# Antibody recognition of large ribosomal subunit protein eL20

Target, eL20: MKAYRASGTFRSGKRDQPFTLDLVAEDDTDAENRVFSNFGSRHGTPRRFVRIESLETINPSKSTAPVVVAHFRGSATSEEE

Starting antibody Fv, numbered sequentially along each chain: VH: QVQLVQSGGGVVQPGRSLKLSCLASGYTFTSHNMNWVKQRPGRGLEWIGRIIGYNGRTHYNQDFKDRFTISRDKSKNTLYLQMNSLRPEDTAVYYCARSVDITGLDWGQGTLVTVSS VL: DIQMTQSPSTLSASVGDRVTITCKASENVSTRFSWYQQKPGKAPKLLIYGASSLETGVPSRFSGSGSGTDFTLTISSLQPDDFATYYCGQNYNFRWTFGQGTKVEVK

Backbone model:
Amino acid sequence: MKAYRASGTFRSGKRDQPFTLDLVAEDDTDAENRVFSNFGSRHGTPRRFVRIESLETINPSKSTAPVVVAHFRGSATSEEE
Amino acid sequence: QVQLVQSGGGVVQPGRSLKLSCLASGYTFTSHNMNWVKQRPGRGLEWIGRIIGYNGRTHYNQDFKDRFTISRDKSKNTLYLQMNSLRPEDTAVYYCARSVDITGLDWGQGTLVTVSS
Amino acid sequence: DIQMTQSPSTLSASVGDRVTITCKASENVSTRFSWYQQKPGKAPKLLIYGASSLETGVPSRFSGSGSGTDFTLTISSLQPDDFATYYCGQNYNFRWTFGQGTKVEVK
């Protein structure tokens, strides 16, 4: 499991809205699927109206997202980076 | 440290083609979007397009879409700009640029392209 | 396209001066905004990303502020190395556009 940062746009009403979302996933394919599922369940946004413009792995310590913090607190080695 | 080393420029006649290269190092090549930007003297900076790091999809400024193609070779950590049907107004310095947190760009040293008879 | 307009186009200043450059976007770009320094014959150098985050290795005399449509680059005490042209840029809509540049030159 790795920390990911996704950025892009989603349709909200008549306009595209930018997003940035930190999440935990196994690989790029899993991360992409989790991004689409997040917008489907949270915003009711069909996959065709979500565009992922950036998807990168990040150091978990650089994220303040609760899901990332909770997942990596107990699994890290003594190295903070 | 991130380095973007550009090559492939030169003087070419109108109507010809040229392929620019950008060798990337110091980061995971597919983890960041890569861009091409044109700078003509007195015309400022003009975005050409990008390739998305994780999936390789490309998006273009419409002014360039018909003649310019962005590609990459992941095994060589190299980004390319294929420029076809070159015109005198394509004379410029061309930069490759790596996305920094989608809000900024890290730039290569630039490649001069001169299109003249 | 989102238009970026810088003010002033040219600024004359002396070493030690506080220098302020502004950039106005034609629509809200949130903080998806950056400042660049460019010297003749050189590539642009990233100074500020995310409107206010200082890039690694950039002197602390540089600072950025603003959100939405109005952005400011400040050099608190101008140094000889700071005479250059400065550009703003936005990526709110994932289609980069840049300001026309501000040349900071010796008074």
């Amino acid at each position: 499991m790795k920390a990911y940062r996704a950025s892009g746009t989603f349709r909200s009403g008549k306009r595209d809205q930018p997003f940035t979302l930190d999440l935990v996933a196994e690989d790029d394919t899993d991360a992409e699927n989790r991004v689409f599922s997040n917008f489907g369940s949270r915003h009711g946004t069909p996959r065709r109206f979500v565009r992922i413009e950036s998807l990168e792995t990040i150091n978990p310590s650089k994220s303040t997202a609760p899901v990332v913090v909770a997942h990596f607190r107990g699994s890290a080695t003594s190295e903070e980076e | 440290q991130v380095q973007l080393v550009q090559s492939g420029g030169g003087v070419v006649q109108p109507g010809r083609s040229l392929k620019l290269s950008c060798l990337a190092s110091g980061y995971t090549f597919t983890s960041h979007n890569m861009n091409w930007v044109k700078q003509r003297p007195g015309r400022g900076l003009e975005w050409i397009g990008r390739i998305i790091g994780y999936n390789g999809r490309t998006h273009y400024n419409q002014d360039f879409k018909d003649r310019f193609t962005i590609s990459r070779d992941k095994s060589k950590n190299t980004l390319y700009l294929q420029m076809n049907s070159l015109r005198p107004e394509d004379t410029a310095v061309y930069y490759c640029a790596r996305s920094v947190d989608i809000t900024g760009l890290d730039w290569g040293q630039g490649t001069l392209v001169t299109v003249s008879s | 396209d989102i238009q970026m307009t810088q003010s002033p186009s040219t600024l004359s200043a002396s070493v030690g001066d506080r220098v302020t450059i502004t950039c106005k976007a034609s629509e809200n770009v949130s903080t998806r905004f950056s400042w660049y320094q460019q010297k003749p014959g050189k590539a642009p150098k990233l100074l500020i990303y995310g409107a206010s985050s200082l890039e690694t290795g950039v002197p602390s005399r540089f600072s950025g502020s603003g959100s939405g449509t109005d952005f400011t680059l400040t050099i608190s005490s101008l140094q000889p190395d700071d005479f250059a042209t400065y550009y703003c840029g936005q990526n709110y809509n994932f289609r980069w556009t840049f300001g026309q540049g501000t040349k900071v030159e010796v008074k």

All structures and binding changes described here are computational predictions, not observations.

## Round 1: heavy-chain H32R + I102T

Heavy-chain H32, in CDR-H1, grazes target E56, while I102, in CDR-H3, rests against target S7. Compared with the starting design, the variant shows a predicted gain in affinity and becomes the running best.

The arginine lies along target E56, forms a salt bridge with it and hydrogen-bonds to the T57 backbone. The threonine contacts target R5. Charge pairing plausibly helps, though neither substitution is tested alone.

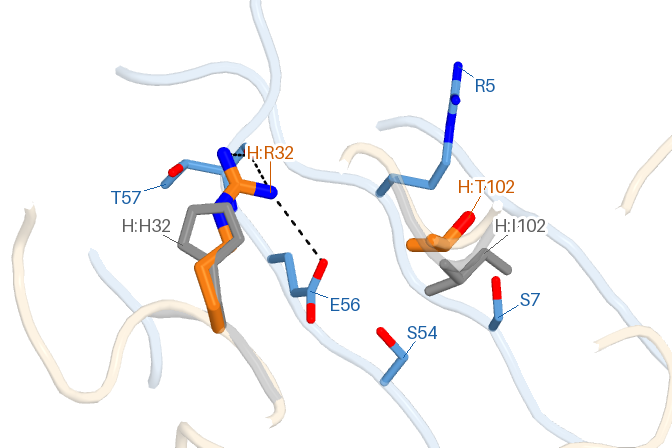
Heavy-chain H32R + I102T near target R5, S7, E56 and T57, with the old binder overlaid on the new pose, old side chains gray, new ones orange and target residues blue. The close-ups each come from a single predicted structure, whose polar contacts are dashed; only those that persist from model to model count as bonds in the text.

## Round 2: heavy-chain N33D + H59Y

Heavy-chain N33 hydrogen-bonds to the target E53 backbone and, through its own backbone, to E56. H59, in CDR-H2, brushes target E53. Computationally, the variant binds very unfavorably compared with the running best.

The aspartate loses those bonds, and the tyrosine packs against target R51 and E53. An acid left unpaired near glutamates may be costly in this pose.

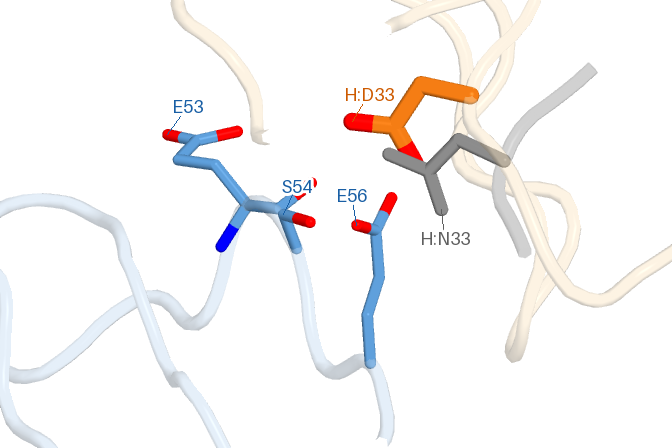
Heavy-chain N33D beside target E53, S54 and E56.

## Round 3: heavy-chain Y54G + H59Y

Heavy-chain Y54, in CDR-H2, covers target D28, E32, I52 and L55 and hydrogen-bonds to E32. H59 lies at the edge of target E53. If these substitutions go ahead, the running best is expected to remain much the better binder.

No reliable pose emerges. Glycine gives up the ring's broad contact, but its effect cannot be separated from that of H59Y.

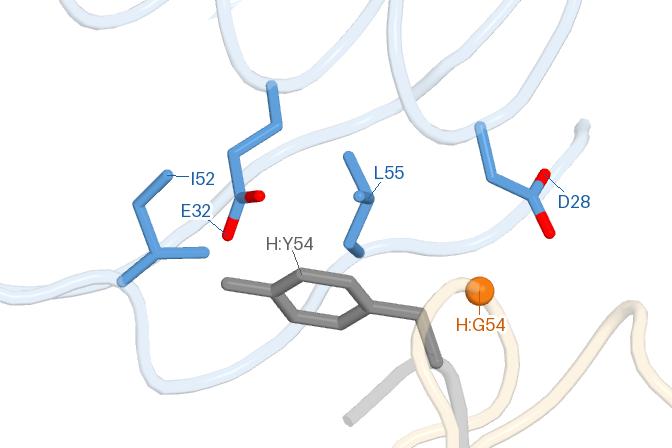
Heavy-chain Y54G with target D28, E32, I52 and L55.

## Round 4: heavy-chain H59Y + light-chain Y92R

Heavy-chain H59 skims target E53, and light-chain Y92, in CDR-L3, leans on target P18. Of the two designs, the better predicted binder is the running best.

The new tyrosine meets target R51, and the arginine still contacts P18. Elsewhere, heavy-chain T102 leaves target R5 and light-chain R32 loses a hydrogen bond to target T20. H59Y recurs in three losing pairs, suggesting that tyrosine fits poorly here.

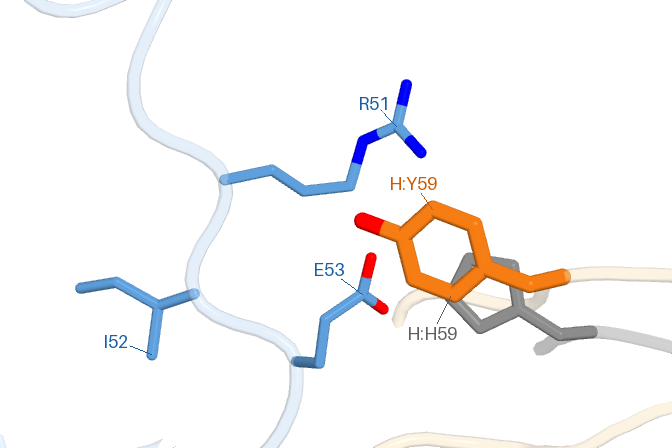
Heavy-chain H59Y near target R51, I52 and E53.

## Round 5: heavy-chain R32H + N33S

Heavy-chain R32 engages target E56 and the T57 backbone, while N33 bonds to target E53 and E56. Relative to the running best, the variant shows a large predicted loss of affinity.

Serine hydrogen-bonds to target E56 but releases E53, and histidine makes only glancing contact. The missing salt bridge probably contributes, consistent with round 1.

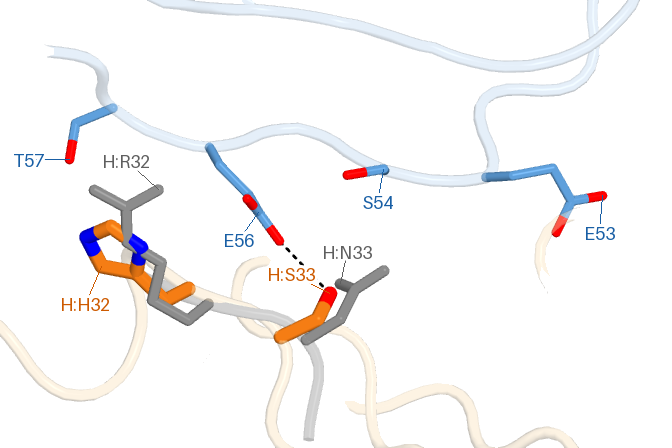
Heavy-chain R32H + N33S along target E53, S54, E56 and T57.

## Round 6: heavy-chain S99T + T102V

In CDR-H3, heavy-chain S99 hydrogen-bonds to target E56 and T102 touches target R5. The variant is computed to bind unfavorably compared with the running best.

Threonine keeps a hydroxyl yet loses the bond, perhaps because its methyl group constrains orientation. Valine sits against target S7, as the original isoleucine did.

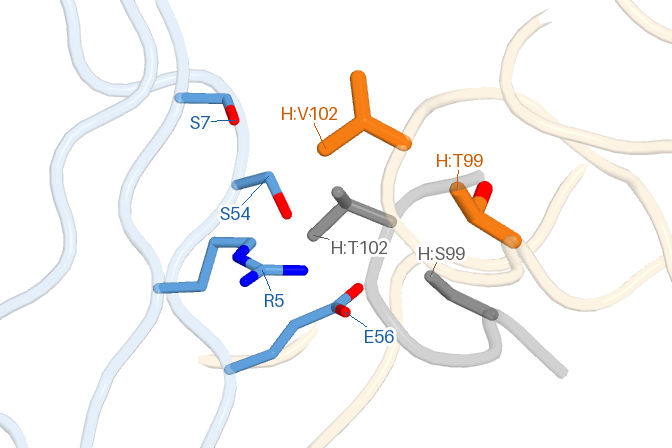
Heavy-chain S99T + T102V with target R5, S7, S54 and E56.

## Round 7: heavy-chain N33D + Y54G

Heavy-chain N33 bonds to target E53 and E56, while Y54 spans target D28, E32, I52 and L55. With these substitutions, the running best is predicted to be outperformed, and both are carried forward.

The pose shifts. Heavy-chain D33 hydrogen-bonds to target S54 and the L55 backbone and keeps the backbone bond to E56, despite their like charges. Heavy-chain G54 and S31 pair backbone to backbone with target L55 and T57, respectively, and heavy-chain R50 bonds to the target E53 backbone. Some contacts lapse, including heavy-chain T102 with target R5 and light-chain R32 with target T20.

Removing the ring may let the loops settle against the target strand, where aspartate finds partners. Each substitution lost when paired with H59Y, so either they depend on each other or H59Y masked a benefit.

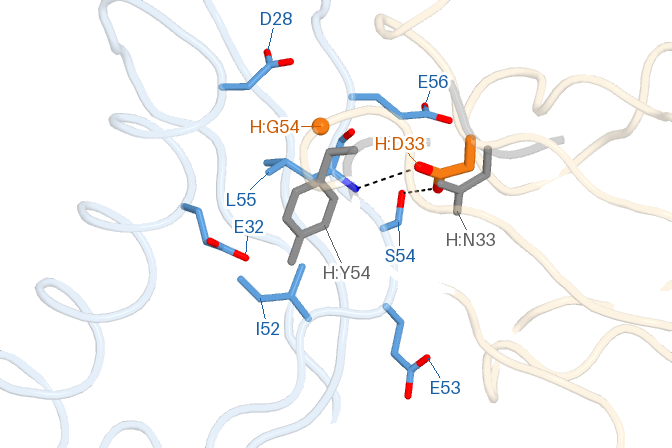
Heavy-chain N33D + Y54G with target D28, E32 and I52 through E56.

## Round 8: heavy-chain G54L + light-chain F94L

Heavy-chain G54 pairs with the target L55 backbone, and light-chain F94, in CDR-L3, covers target S7, G8 and E53. Between variant and running best, the prediction strongly favors the running best.

The model cannot place the variant with confidence. Leucine may obstruct the close approach glycine allows, or poorly replace the flat aromatic ring.

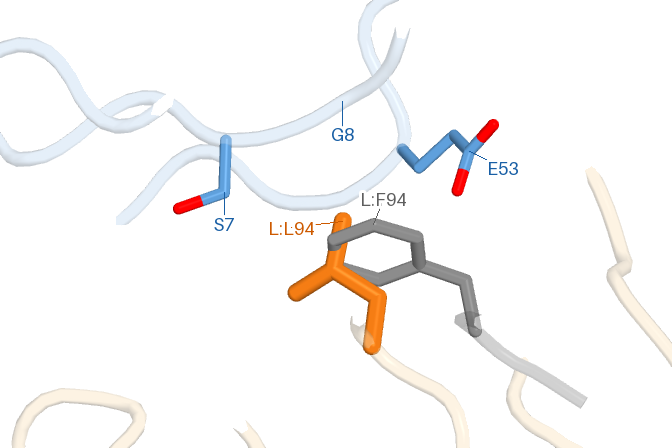
Light-chain F94L beside target S7, G8 and E53.

## Round 9: heavy-chain I52V + light-chain R32T

Heavy-chain I52, in CDR-H2, lies across target I52 through L55. Light-chain R32, in CDR-L1, now lacks a stable target contact. The variant shows a modelled gain in affinity over the running best and replaces it.

Valine retains contact with target E53, S54 and L55, while threonine finds no steady partner. Heavy-chain H59 now packs against target E53, but heavy-chain R57 loses a salt bridge to target E32. The smaller valine might permit closer seating, though the contacts do not clearly explain the gain.

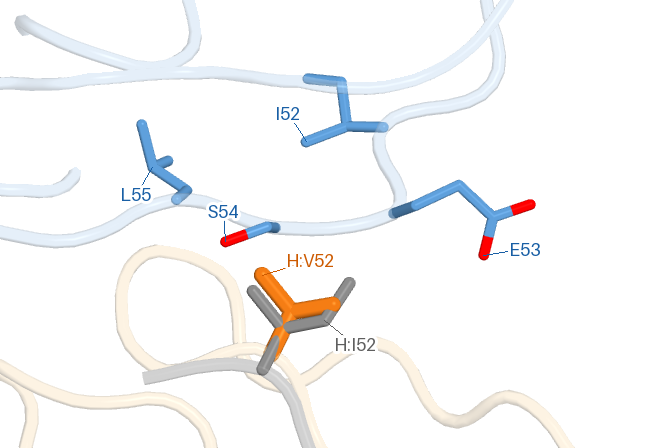
Heavy-chain I52V against target I52, E53, S54 and L55.

## Round 10: heavy-chain D33S + T102V

Heavy-chain D33 bonds along target S54, L55 and E56, whereas T102 only brushes target S54 and E56. Computationally, the variant binds far less favorably than the running best.

Its pose is uncertain. Serine may be too short to reproduce the aspartate's bonds, although T102V also appeared in an earlier loss.

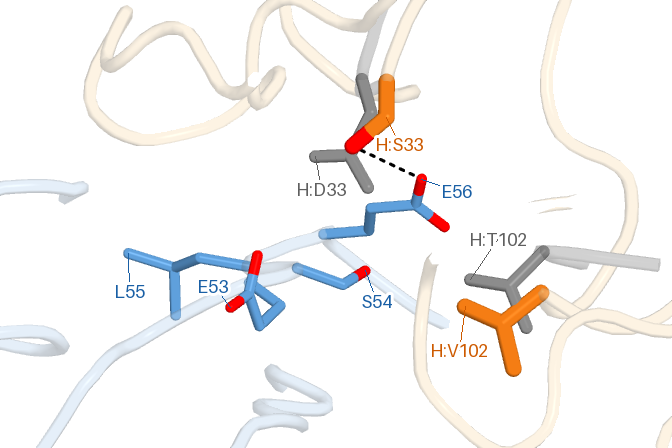
Heavy-chain D33S + T102V near target E53 through E56.

## Round 11: heavy-chain V52E + S99T

Heavy-chain V52 rests on target E53, S54 and L55, and S99 bonds to target E56. If both are replaced, the running best is expected to stay far ahead as a binder.

No dependable pose results. Glutamate would bring a longer, negative side chain near target E53, and threonine could again lose the E56 bond.

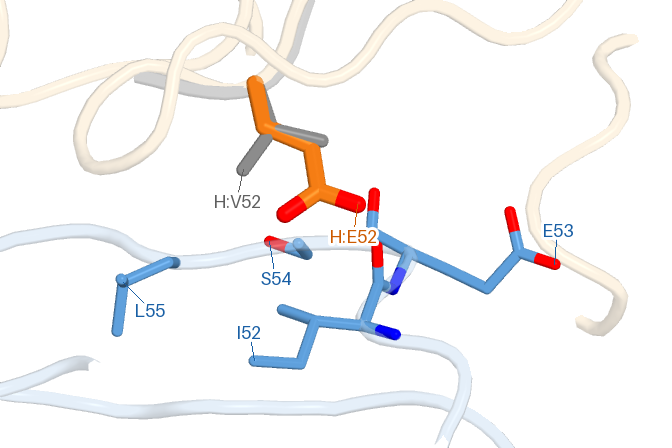
Heavy-chain V52E overlaid on the earlier pose, with target I52 through L55.

## Round 12: heavy-chain S31K + D33K

Heavy-chain S31 nestles against target T57, backbone to backbone, and D33 holds target S54 through E56. Of the two designs, the running best is by far the better predicted binder.

The variant has no well-defined placement. Lysines might seem suited to this acidic surface, but their length probably fits badly, and lysine cannot accept hydrogen bonds through its side chain as aspartate does.

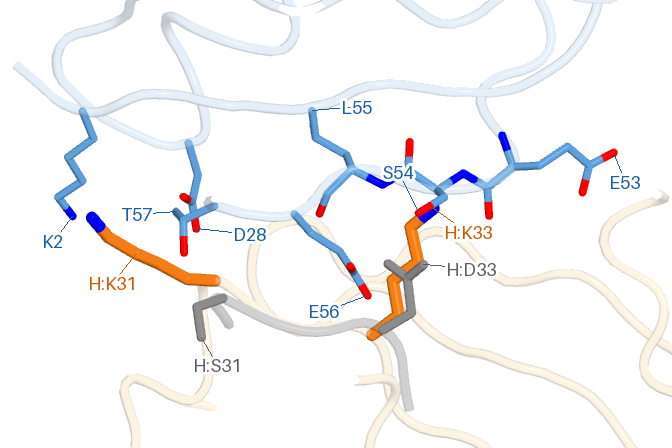
Heavy-chain S31K + D33K overlaid on the earlier pose, with target K2, D28 and E53 through T57.

## Round 13: heavy-chain D33S + light-chain F94Y

Heavy-chain D33 engages target S54 through E56, and light-chain F94 lies over target S7, G8 and E53. Against the running best, the variant shows a steep predicted drop in affinity.

The pose is again unresolved. A second loss involving D33S suggests that the aspartate's bonds outweigh repulsion from target E56, though the tyrosine may also cost something.

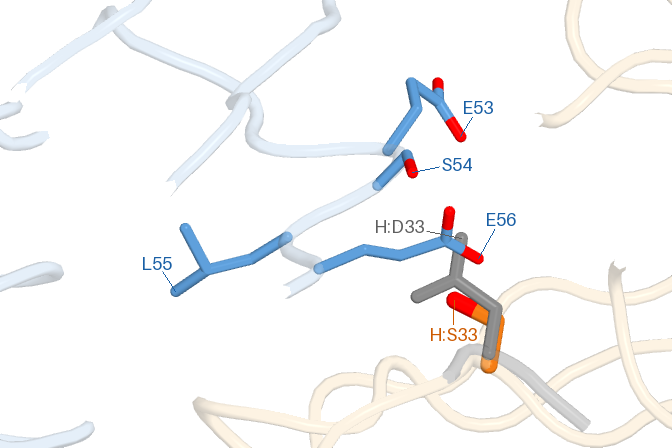
Heavy-chain D33S overlaid on the earlier pose, with target E53 through E56.

## Round 14: heavy-chain S31T + V52H

Heavy-chain S31 adjoins target T57, and V52 contacts target E53 through L55. In the model, the variant binds much less favorably than the running best.

Threonine preserves the T57 contacts, while histidine trades packing for hydrogen bonds to target D28 and the L55 backbone. Heavy-chain R57 regains target E32 and light-chain Y92 regains target P18. However, heavy-chain T30, R32 and D33 lose hydrogen bonds to target D28, T57 and L55, respectively. The bulkier histidine may displace CDR-H1 at a cost the new contacts cannot repay.

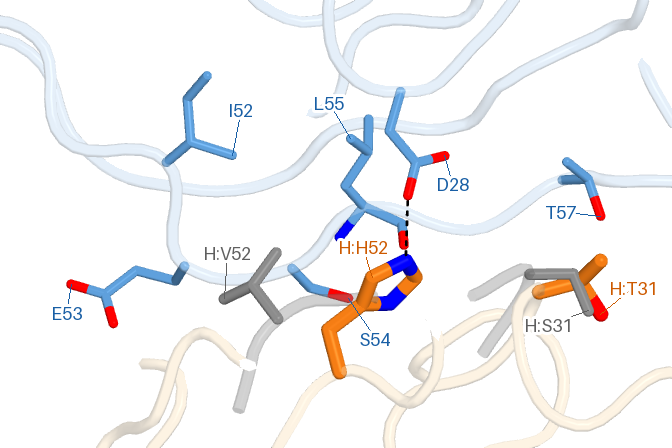
Heavy-chain S31T + V52H with target D28, I52 through L55, and T57.

## Round 15: heavy-chain T30K + light-chain F94Y

Heavy-chain T30 hydrogen-bonds to target D28, and light-chain F94 sits on target S7, G8 and E53. Should these substitutions go ahead, the running best is predicted to remain much the stronger binder.

No trustworthy pose is found. Lysine may overreach threonine's short bond, or tyrosine's hydroxyl may lack room.

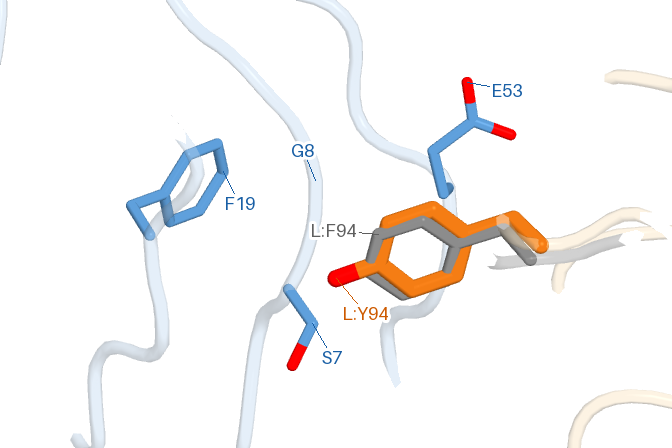
Light-chain F94Y near target S7, G8, F19 and E53.

## Round 16: heavy-chain S31N + R50Y

Heavy-chain S31 pairs with target T57, while R50, in CDR-H2, grips target E53 through a salt bridge and a bond to its backbone. Of the two designs, the running best is the better computed binder by a wide margin.

The variant's position is uncertain. Tyrosine cannot supply the salt bridge, and asparagine may crowd target T57.

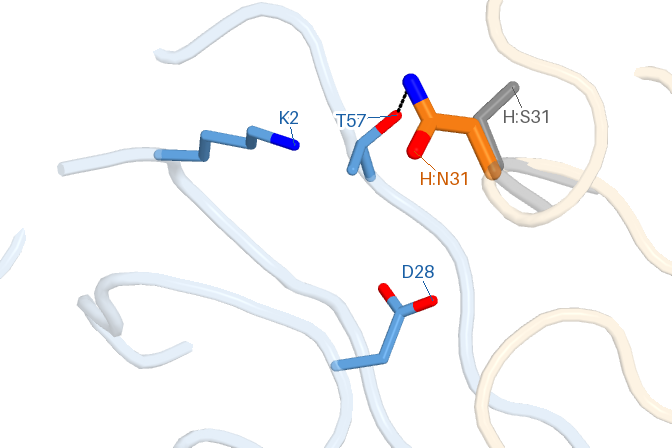
Heavy-chain S31N with target K2, D28 and T57.

## Round 17: heavy-chain D33L + G53L

Heavy-chain D33 bonds to target S54 through E56, and G53 lightly touches target D28 and L55. Compared with the running best, the variant shows a large predicted loss of affinity.

The model settles on no credible pose. The leucines remove a polar anchor and add bulk, probably hindering approach to the strand.

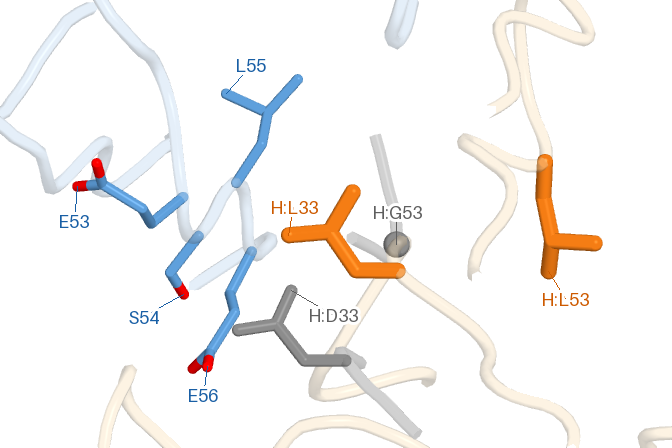
Heavy-chain D33L + G53L beside target E53 through E56.

## The resulting design

The overall best comes from round 9, carrying heavy-chain H32R + N33D + I52V + Y54G + I102T and light-chain R32T. It is predicted to bind far better than the starting design, with a confidently modelled interface.

Final sequence: VH: QVQLVQSGGGVVQPGRSLKLSCLASGYTFTSRDMNWVKQRPGRGLEWIGRIVGGNGRTHYNQDFKDRFTISRDKSKNTLYLQMNSLRPEDTAVYYCARSVDTTGLDWGQGTLVTVSS VL: DIQMTQSPSTLSASVGDRVTITCKASENVSTTFSWYQQKPGKAPKLLIYGASSLETGVPSRFSGSGSGTDFTLTISSLQPDDFATYYCGQNYNFRWTFGQGTKVEVK

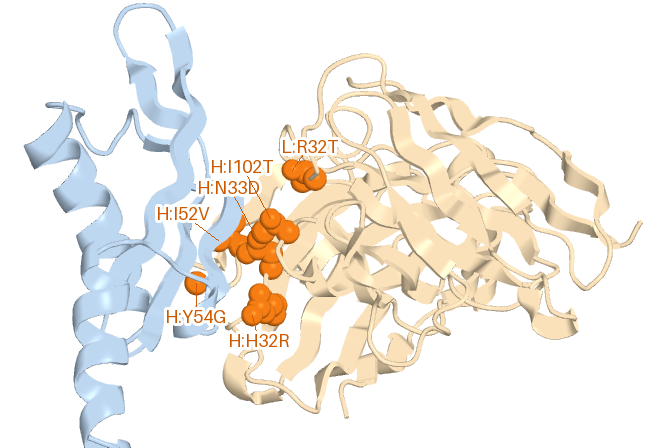
The final complex, with target pale blue, binder pale orange and substituted side chains as orange spheres.

## What eL20 wants from a binder

The predictions favor close hydrogen bonding along the target strand from R51 to T57. Heavy-chain S31 and G54 pair with its backbone, D33 bonds to its middle, and compact V52 packs alongside. Heavy-chain R50 and R32 complement target E53 and E56, supported by heavy-chain H59 and S99, respectively.

Around this core, heavy-chain T30 and N55 hydrogen-bond to target D28 and E32, and heavy-chain D101 pairs with target K62. Light-chain F94 supplies an aromatic face for target S7, G8 and E53.

Because substitutions came in pairs, individual preferences remain inferences. The predictions disfavor extra bulk at heavy-chain 31 and 52 through 54, replacing heavy-chain D33 once this pose forms, removing either strand-binding arginine, tyrosine at heavy-chain 59, and threonine at heavy-chain 99. They also disfavor leucine or tyrosine at light-chain 94, and lysines at heavy-chain 30, 31 or 33: on this acidic surface, positive charge appears useful only where the side chain also fits.